Designing a minibinder for a flavin reductase like domain-containing protein

The target is a flavin reductase like domain-containing protein from unclassified Chitinophagaceae.

Target sequence: MASLKTKPWNRTAEAVYSLVTSSNGRYNMNICTYVTAISMQPKMYAIAVYHNTHTHNNMMQEDVFVLQLLHESQYKLVNYLGKHSGSTTDKLKYLQSKNLIAQWQGIPVLKEAAAYLLLEKQAIITTGGDHDLLIASVKAYANNKAGAPLTLEHLRKNGIIRSGK

Starting binder: DEEAVEKVIARIMRALDDDDDDDPFLDHFGDIKFDDKVMKAMTPEQREKVEKFEAESKNDEAALDKALNDDQ

The two are predicted to dock like this:
């Protein structure tokens, strides 16, 4: 039996999401996996957002977001959405030029995502860690592309992220 | 105020650390915001890390183009 050296938090298979945020009419999309439902009624989500990001800045200023459950077919977008610095407006223009953007609830979304959740901010919780926690209620939702959502395991197996220690 | 800028720089440097095998998802914080005040306070070494990160980001667009065409 091989020795198990992988840390607990790198052995999980969380779903991969993108949070759509805005500031002054300019939209941004990120990649996030620190996401969980935290209430059945009202339906609520908690989303941890890293400090000093465009997403963090936008969520402090605006109250409405779209959480996108990514589809397994979208694993090739993850590096583009997750690794680009400060070019979110350019990201959306690029994705739009590739016919990968649709509109939902008047907000740009990824055309091929598995599902969308319209979120309204209820609270921001600060901690001693490197993320702040967005607490939001679900005001609307839609299923979109059928099939399996994207997971961290898909990303590891495709070499999109390192396997970790 | 200078302490706040230093803490912001430290957080940015942690987010750009591509050698952190404990948290391999860290290098997907390309959403990082680089404002002028923070950039001016960086050392040459810290600024070089930002430049490397931005150069790698341009490669990601080319890689996405290739992947999308290969699926045709």
């Amino acid at each position: 039996m091989a020795s198990l050296k992988t840390k607990p938090w790198n052995r999980t298979a969380e779903a991969v999401y993108s949070l759509v945020t805005s500031s002054n009419g300019r939209y941004n999309m990120n990649i996030c996996t620190y996401v969980t439902a935290i209430s059945m009624q009202p339906k609520m989500y908690a989303i941890a957002v890293y400090h000093n990001t465009h997403t963090h800045n936008n969520m402090m200023q605006e109250d409405v977001f779209v959480l996108q459950l990514l589809h397994e077919s979208q694993y090739k977008l993850v590096n583009y959405l997750g690794k680009h610095s400060g070019s979110t407006t350019d990201k959306l223009k690029y994705l739009q030029s590739k016919n990968l953007i649709a509109q939902w609830q008047g907000i740009p979304v990824l055309k091929e995502a598995a599902a969308y959740l319209l979120l309204e901010k209820q609270a921001i919780i600060t901690t001693g860690g490197d993320h702040d926690l967005l607490i939001a209620s679900v005001k609307a939702y839609a299923n979109n592309k059928a099939g399996a959502p994207l997971t961290l395991e898909h990303l590891r197996k495709n070499g999109i992220i390192r396997s970790g220690k | 105020d200078e302490e706040a800028v230093e803490k912001v720089i430290a957080r940015i440097m942690r987010a750009l650390d591509d050698d952190d095998d404990d948290d391999p998802f860290l290098d997907h914080f390309g959403d990082i915001k680089f404002d002028d005040k923070v950039m001016k306070a960086m050392t040459p070494e810290q600024r070089e890390k930002v430049e490397k990160f931005e150069a790698e980001s341009k490669n990601d667009e080319a890689a996405l183009d290739k992947a999308l065409n290969d699926d045709q």

Every structure and outcome here comes from computational prediction, and no binding has been measured.

What happens with Asp27→Leu + Asp60→Gly in the starting binder? Asp27 forms a salt bridge with target Lys83, and Asp60 rests against target Tyr80 and His84.

Prediction: The pair strongly stabilizes the complex and is carried forward as the parent sequence. The binder settles into a different position, with Leu27 against target Ile31 and Ile161 and Gly60 making little contact. Covering those isoleucines with a nonpolar side chain may be worth more than the old salt bridge, though both mutations could contribute.

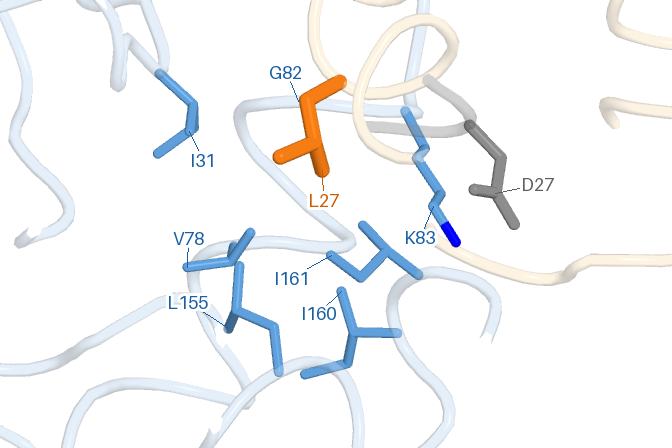
Asp27→Leu near target Ile31, Lys83 and Ile161, with the old binder overlaid on the new pose, the old side chain gray, the new one orange and target residues blue. Dashes in these pictures mark polar contacts in a single prediction; the text goes by what most predictions agree on, which may be fewer bonds.

How does Pro24→Gln + Ser57→His compare? Binder Pro24 only grazes target Asn10 and Ile161, and Ser57 has no lasting partner.

Prediction: The design scores above the parent sequence and replaces it. Gln24 hydrogen-bonds to target Thr33 and lies against Leu152, while His57 also lacks a stable contact. Glutamine's reach and polar tip offer the likelier explanation, although it is not tested alone.

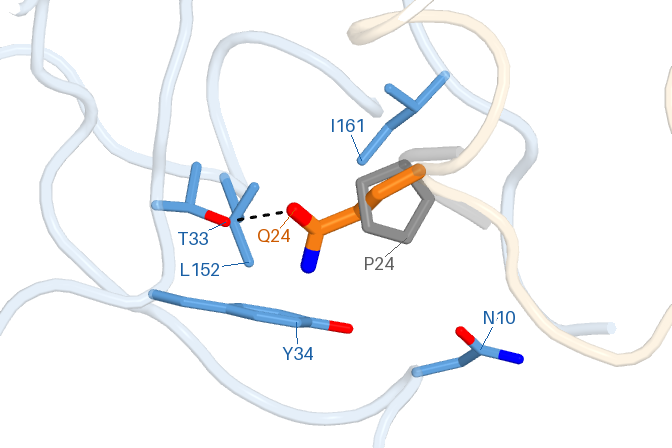
Pro24→Gln with target Asn10, Thr33, Leu152 and Ile161.

What about Gly30→Ala + Lys33→Pro? The binder's Gly30 backbone hydrogen-bonds to target Gly82 and Lys91. Lys33 makes a backbone hydrogen bond with target Asn52 and lies along Thr53 and His54.

Prediction: The effect is negative, so the parent sequence stays. Ala30 keeps the bond to Gly82 but loses Lys91, and Pro33 touches only Thr53. Proline has no backbone NH to donate, which may explain the missing bond to Asn52.

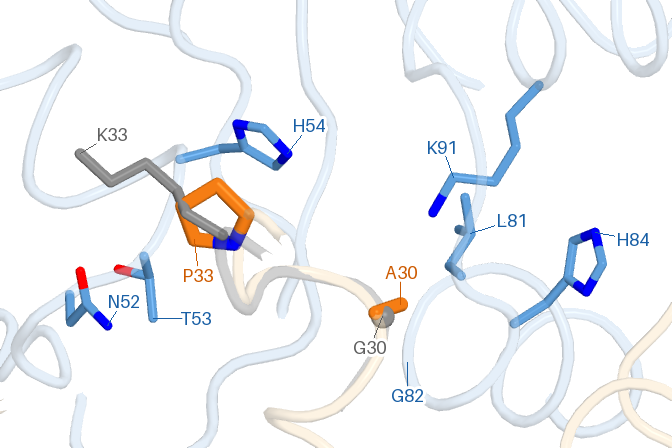
Gly30→Ala + Lys33→Pro with target Asn52, Thr53, Gly82 and Lys91.

What follows from Ala4→Arg + Asp71→Glu? Binder Ala4 has no regular contact, while Asp71 forms a salt bridge with target Lys76.

Prediction: The design scores about level with the parent sequence and is not kept. Arg4 reaches target His51, and Glu71 still touches Lys76 without the salt bridge. Either these contacts matter little or their effects cancel.

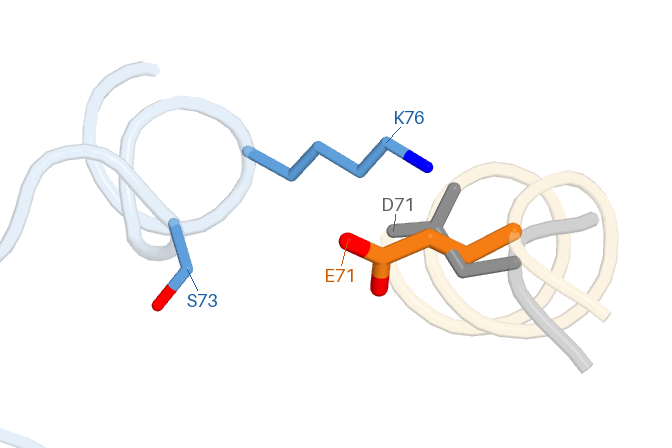
Asp71→Glu with target Ser73 and Lys76.

Does side-chain length matter in Asp20→Glu + Glu61→Asp? Binder Asp20 holds target Arg162 through a salt bridge and a backbone hydrogen bond. Glu61 touches and hydrogen-bonds to target Tyr80 and Tyr94.

Prediction: These mutations destabilize the complex and are dropped. Asp61 preserves the tyrosine contacts, but Glu20 keeps only the backbone bond to Arg162. The longer side chain may misplace its charge, so even a conservative swap can disturb a salt bridge.

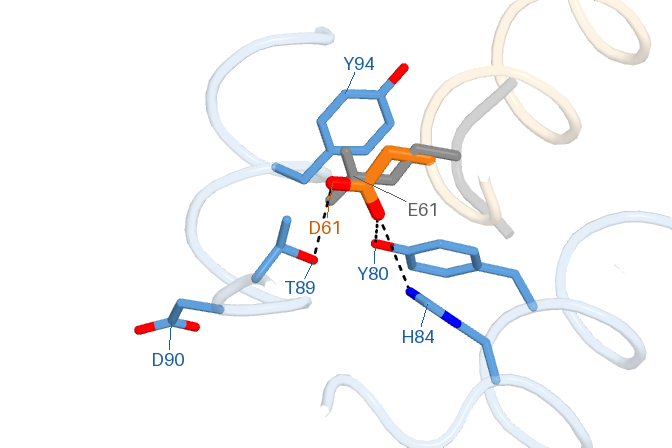
Glu61→Asp with target Tyr80, His84 and Tyr94.

Where does Gly30→Gln + Asp65→Val lead? Binder Gly30 has its backbone bonds to target Gly82 and Lys91, while Asp65 hydrogen-bonds to target Tyr94 and pairs with Lys98.

Prediction: It scores below the parent sequence. Gln30 gains a hydrogen bond to target Thr88 but gives up Lys91, and Val65 hardly reaches either former partner. Valine can supply neither a charge nor a side-chain hydrogen bond, which plausibly contributes.

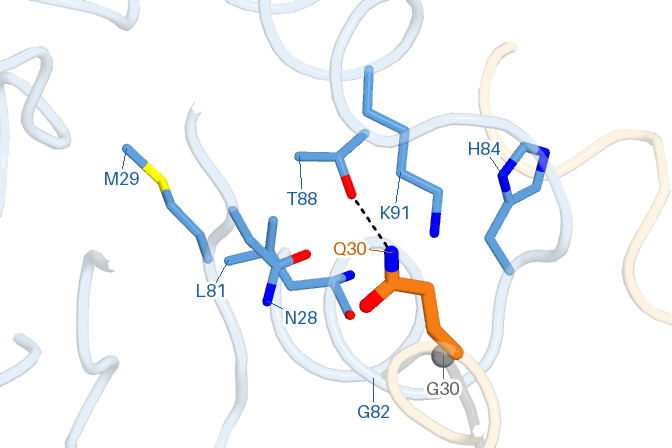
Gly30→Gln with target Gly82, Thr88 and Lys91.

How does the binder respond to Phe25→Ile + Leu68→Val? Phe25 lies against target Tyr50, and Leu68 brushes target Leu100.

Prediction: The effect is negative. Ile25 still meets Tyr50, and Val68 makes firmer contact with Leu100, so the local contacts do not explain the result. Elsewhere, binder Asp18 loses its salt bridges to target Arg162 and Lys165.

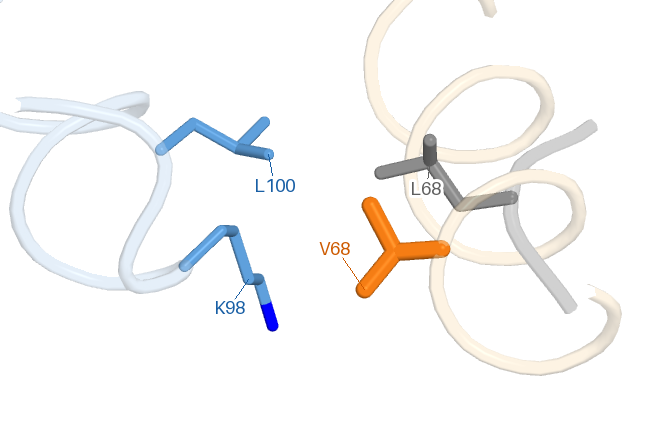
Leu68→Val with target Lys98 and Leu100.

What should we expect from Glu6→Arg + Lys33→Pro? Binder Glu6 has no settled target contact, and Lys33 runs along target Asn52, Thr53 and His54, bonded to the Asn52 backbone.

Prediction: The complex is destabilized. Arg6 finds no partner, and Pro33 loses Asn52 while still touching Thr53 and His54. Both designs with Pro33 lack that backbone bond and fall behind, which points toward the proline.

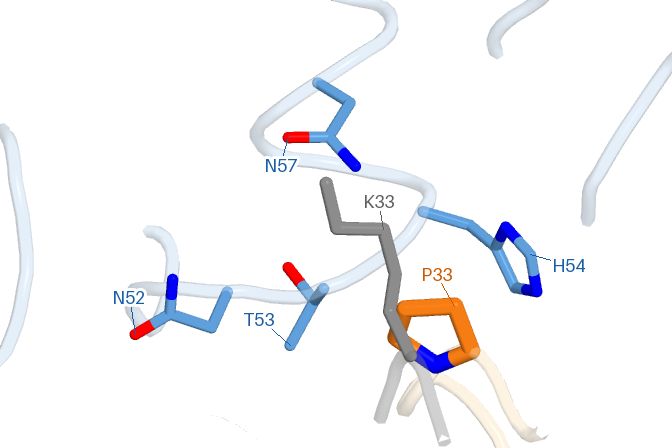
Lys33→Pro with target Asn52, Thr53 and His54.

What do Gly30→Lys + Gly60→Leu do? Binder Gly30 bonds through its backbone to target Gly82 and Lys91, whereas Gly60 only skims target Tyr80 and His84.

Prediction: The design scores far below the parent sequence. Leu60 gains contact with target Tyr80 and Lys83, but Lys30 loses both backbone bonds. Every replacement of Gly30 forfeits the bond to Lys91, suggesting that glycine's small size or flexibility suits this spot, though each comes with another mutation.

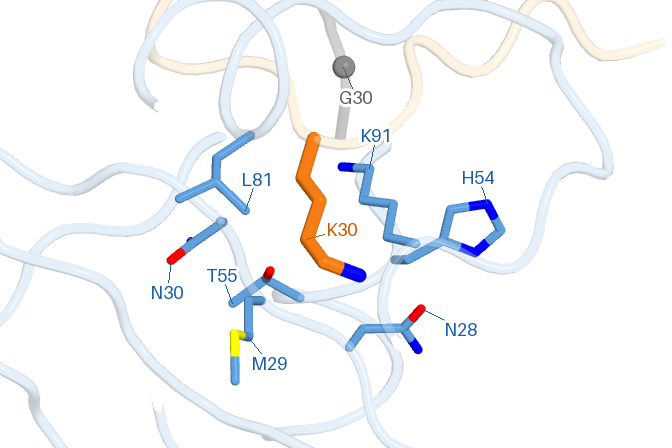
Gly30→Lys with target Asn28, Leu81 and Lys91.

How does Ile32→Ser + Asp65→Met fare? Binder Ile32 has only faint contact with target Asn52, Thr53 and His54, and Asp65 makes polar bonds to target Tyr94 and Lys98.

Prediction: The effect is strongly negative. Ser32 remains marginal at the interface, and Met65 touches Tyr94 and Lys98 without bonding to them. As with valine, losing the acid at position 65 probably costs something. Serine might also give the binder's own loop less support.

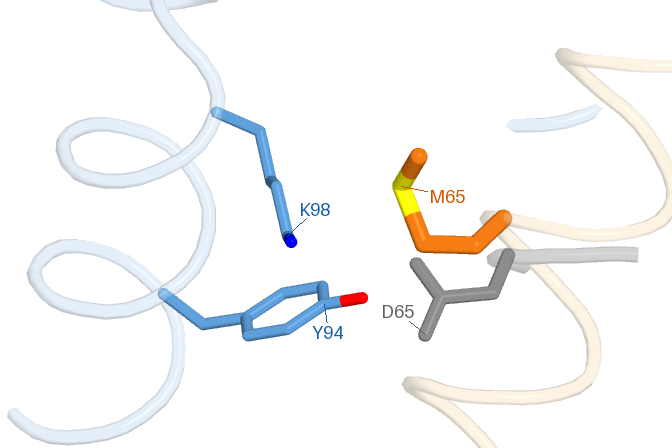
Asp65→Met with target Tyr94 and Lys98.

What is the effect of Leu27→Phe + Asp71→Glu? Binder Leu27 sits against target Ile31 and Ile161, and Asp71 pairs with target Lys76.

Prediction: The complex is greatly destabilized. Phe27 keeps both isoleucines and adds target Val78, Lys83, Leu155 and Ile160, while Glu71 retains the salt bridge. Since Glu71 also appears in a neutral design, phenylalanine is the likelier cause. Its ring may be too bulky despite the extra contacts, and binder Asp20 and Asp21 lose salt bridges elsewhere.

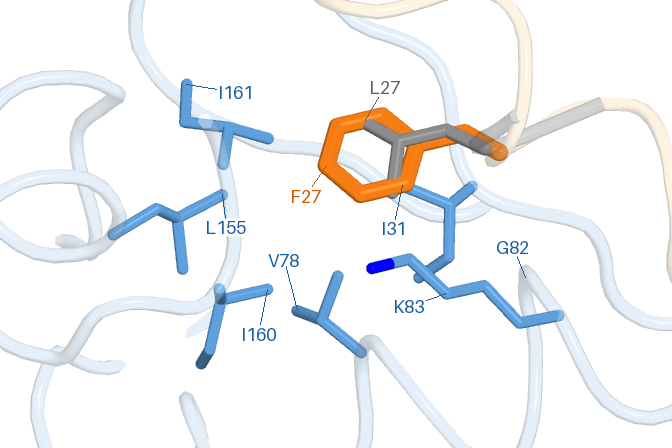
Leu27→Phe with target Ile31, Val78, Leu155, Ile160 and Ile161.

What changes with Asp31→Ser + Asn59→Thr? Binder Asp31 hydrogen-bonds to target Asn28 and Thr55 and to the backbone of His54 and Thr55. Asn59 leans on target Lys83 and His84.

Prediction: This design falls far below the parent sequence. Thr59 keeps the same neighbors, but Ser31 retains only the backbone bond with His54 and contact with target Thr53. A short hydroxyl side chain probably cannot replace a carboxylate that accepts hydrogen bonds from several directions.

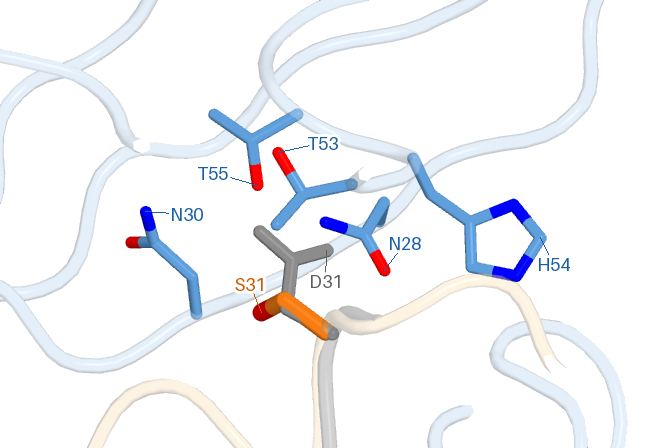
Asp31→Ser with target Asn28, Thr53, His54 and Thr55.

And Glu54→His + Glu61→Ile? Binder Glu54 hydrogen-bonds to target Ser85, and Glu61 lies against target Tyr80 and Tyr94, bonding to both.

Prediction: The effect is negative. His54 switches its hydrogen bond to target His84. Ile61 touches both tyrosines and His84 but loses the bond to Tyr80. That bond, which aspartate could still make, may be part of the cost.

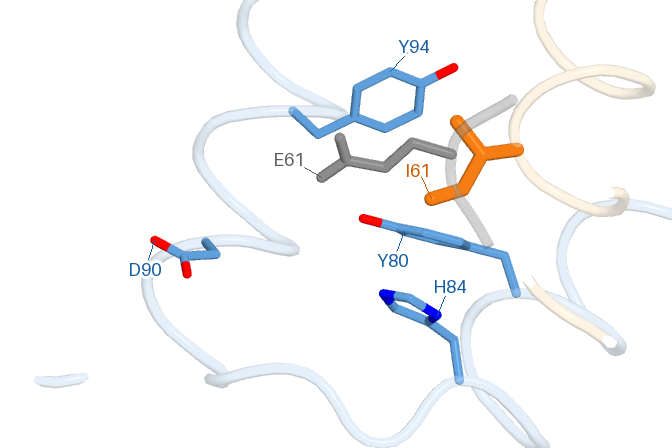
Glu61→Ile with target Tyr80, His84 and Tyr94.

Where does Glu54→Gln + Gly60→Asp stand? Binder Glu54 has its hydrogen bond to target Ser85, and Gly60 is at the fringe of target Tyr80 and His84.

Prediction: Stability is essentially unchanged, and the parent sequence stays. Gln54 loses the hydrogen bond, and Asp60 makes only light contact. Restoring the original aspartate at no evident cost suggests that Leu27 supplied most of the first design's gain, although Gln54 keeps this from being a clean test.

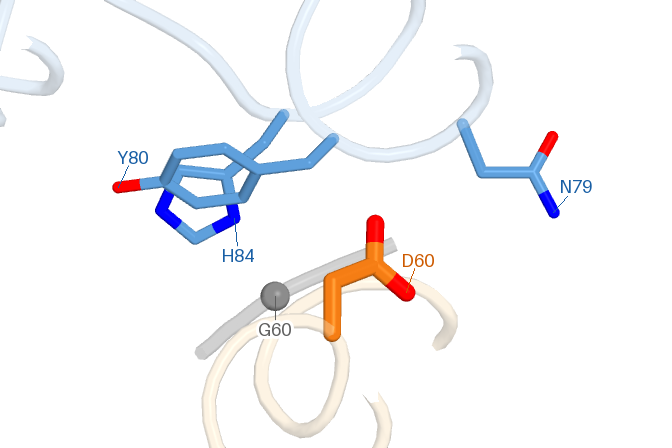
Gly60→Asp with target Asn79, Tyr80 and His84.

What results from Asp19→Asn + Leu27→Val? Binder Asp19 scarcely meets target Lys165, and Leu27 spans target Ile31 and Ile161.

Prediction: The design scores below the parent sequence. Asn19 remains peripheral, and Val27 reaches only Ile31. Valine seems too short where phenylalanine seemed too large, though removing a negative charge near the target's basic tail could also matter.

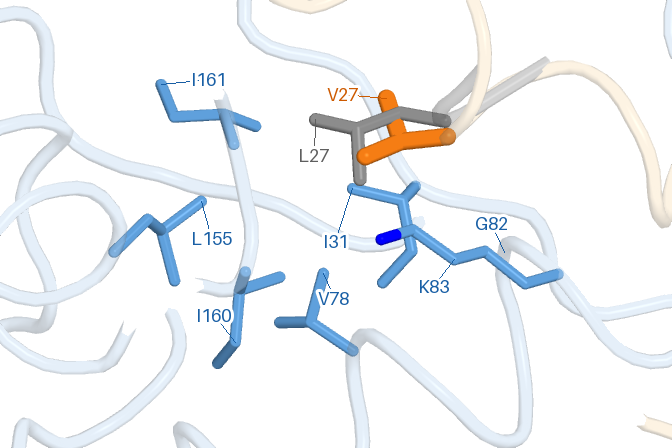
Leu27→Val with target Ile31 and Ile161.

What do we make of Phe25→Tyr + Phe34→Arg? Binder Phe25 rests on target Tyr50, and Phe34 on target Ser85.

Prediction: The pair strongly destabilizes the complex. Both contacts survive and Tyr25 adds a hydrogen bond to target Asp130, so the immediate neighbors give no explanation. Binder Asp18 and Asp20 do lose their salt bridges, and arginine might disrupt packing that Phe34 provides within the binder.

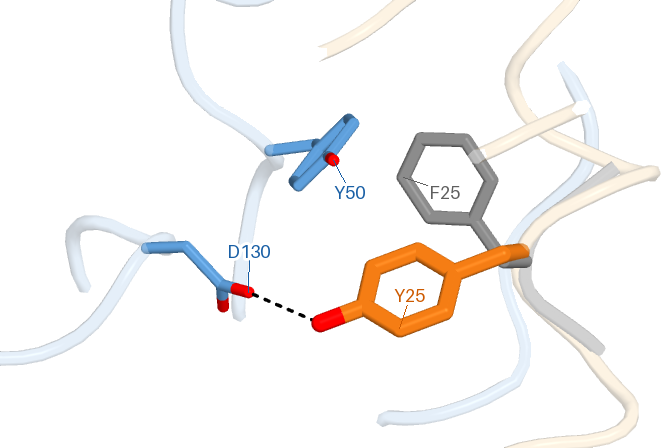
Phe25→Tyr with target Tyr50 and Asp130.

The best design overall carries Pro24→Gln + Asp27→Leu + Ser57→His + Asp60→Gly. It scores far above the starting binder, and its interface is predicted with confidence.

Final binder: DEEAVEKVIARIMRALDDDDDDDQFLLHFGDIKFDDKVMKAMTPEQREKVEKFEAEHKNGEAALDKALNDDQ

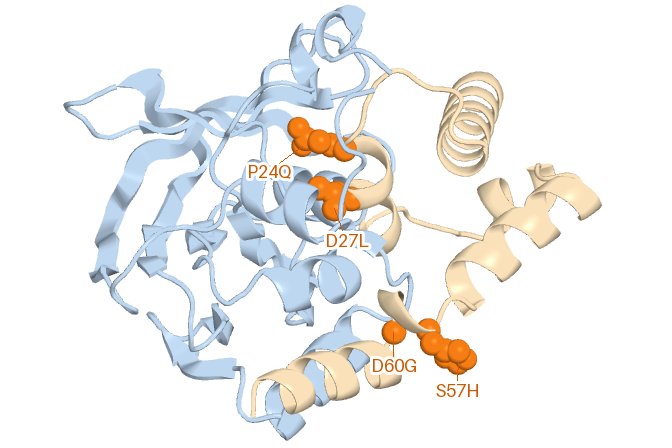
The whole final complex, with the target pale blue, the binder pale orange and side chains that differ from the start as orange spheres.

What does this target want from a binder? With the caution that all mutations come in pairs, the predictions favor a medium-sized nonpolar side chain at binder position 27, where leucine spans target Ile31 and Ile161, and glutamine at 24 to reach target Thr33. They favor keeping Gly30 against target Gly82 and Lys91, Asp31 bonded to target Asn28, His54 and Thr55, and a backbone at 33 able to bond with target Asn52. Phenylalanines at binder positions 25 and 34 are best retained, though the reason is less clear.

The predictions also favor acidic binder residues around this center: Asp18, Asp20, Asp21 and Asp23 facing target Lys7, Arg162 and Lys165, Glu61 at target Tyr80, and Asp65 at target Tyr94 and Lys98. Binder positions 4, 54, 60 and 71 appear to tolerate some change. The changes to avoid are phenylalanine or valine at 27, a side chain at 30, serine at 31, proline at 33 and nonpolar replacements at 61 or 65, even when they bring new contacts.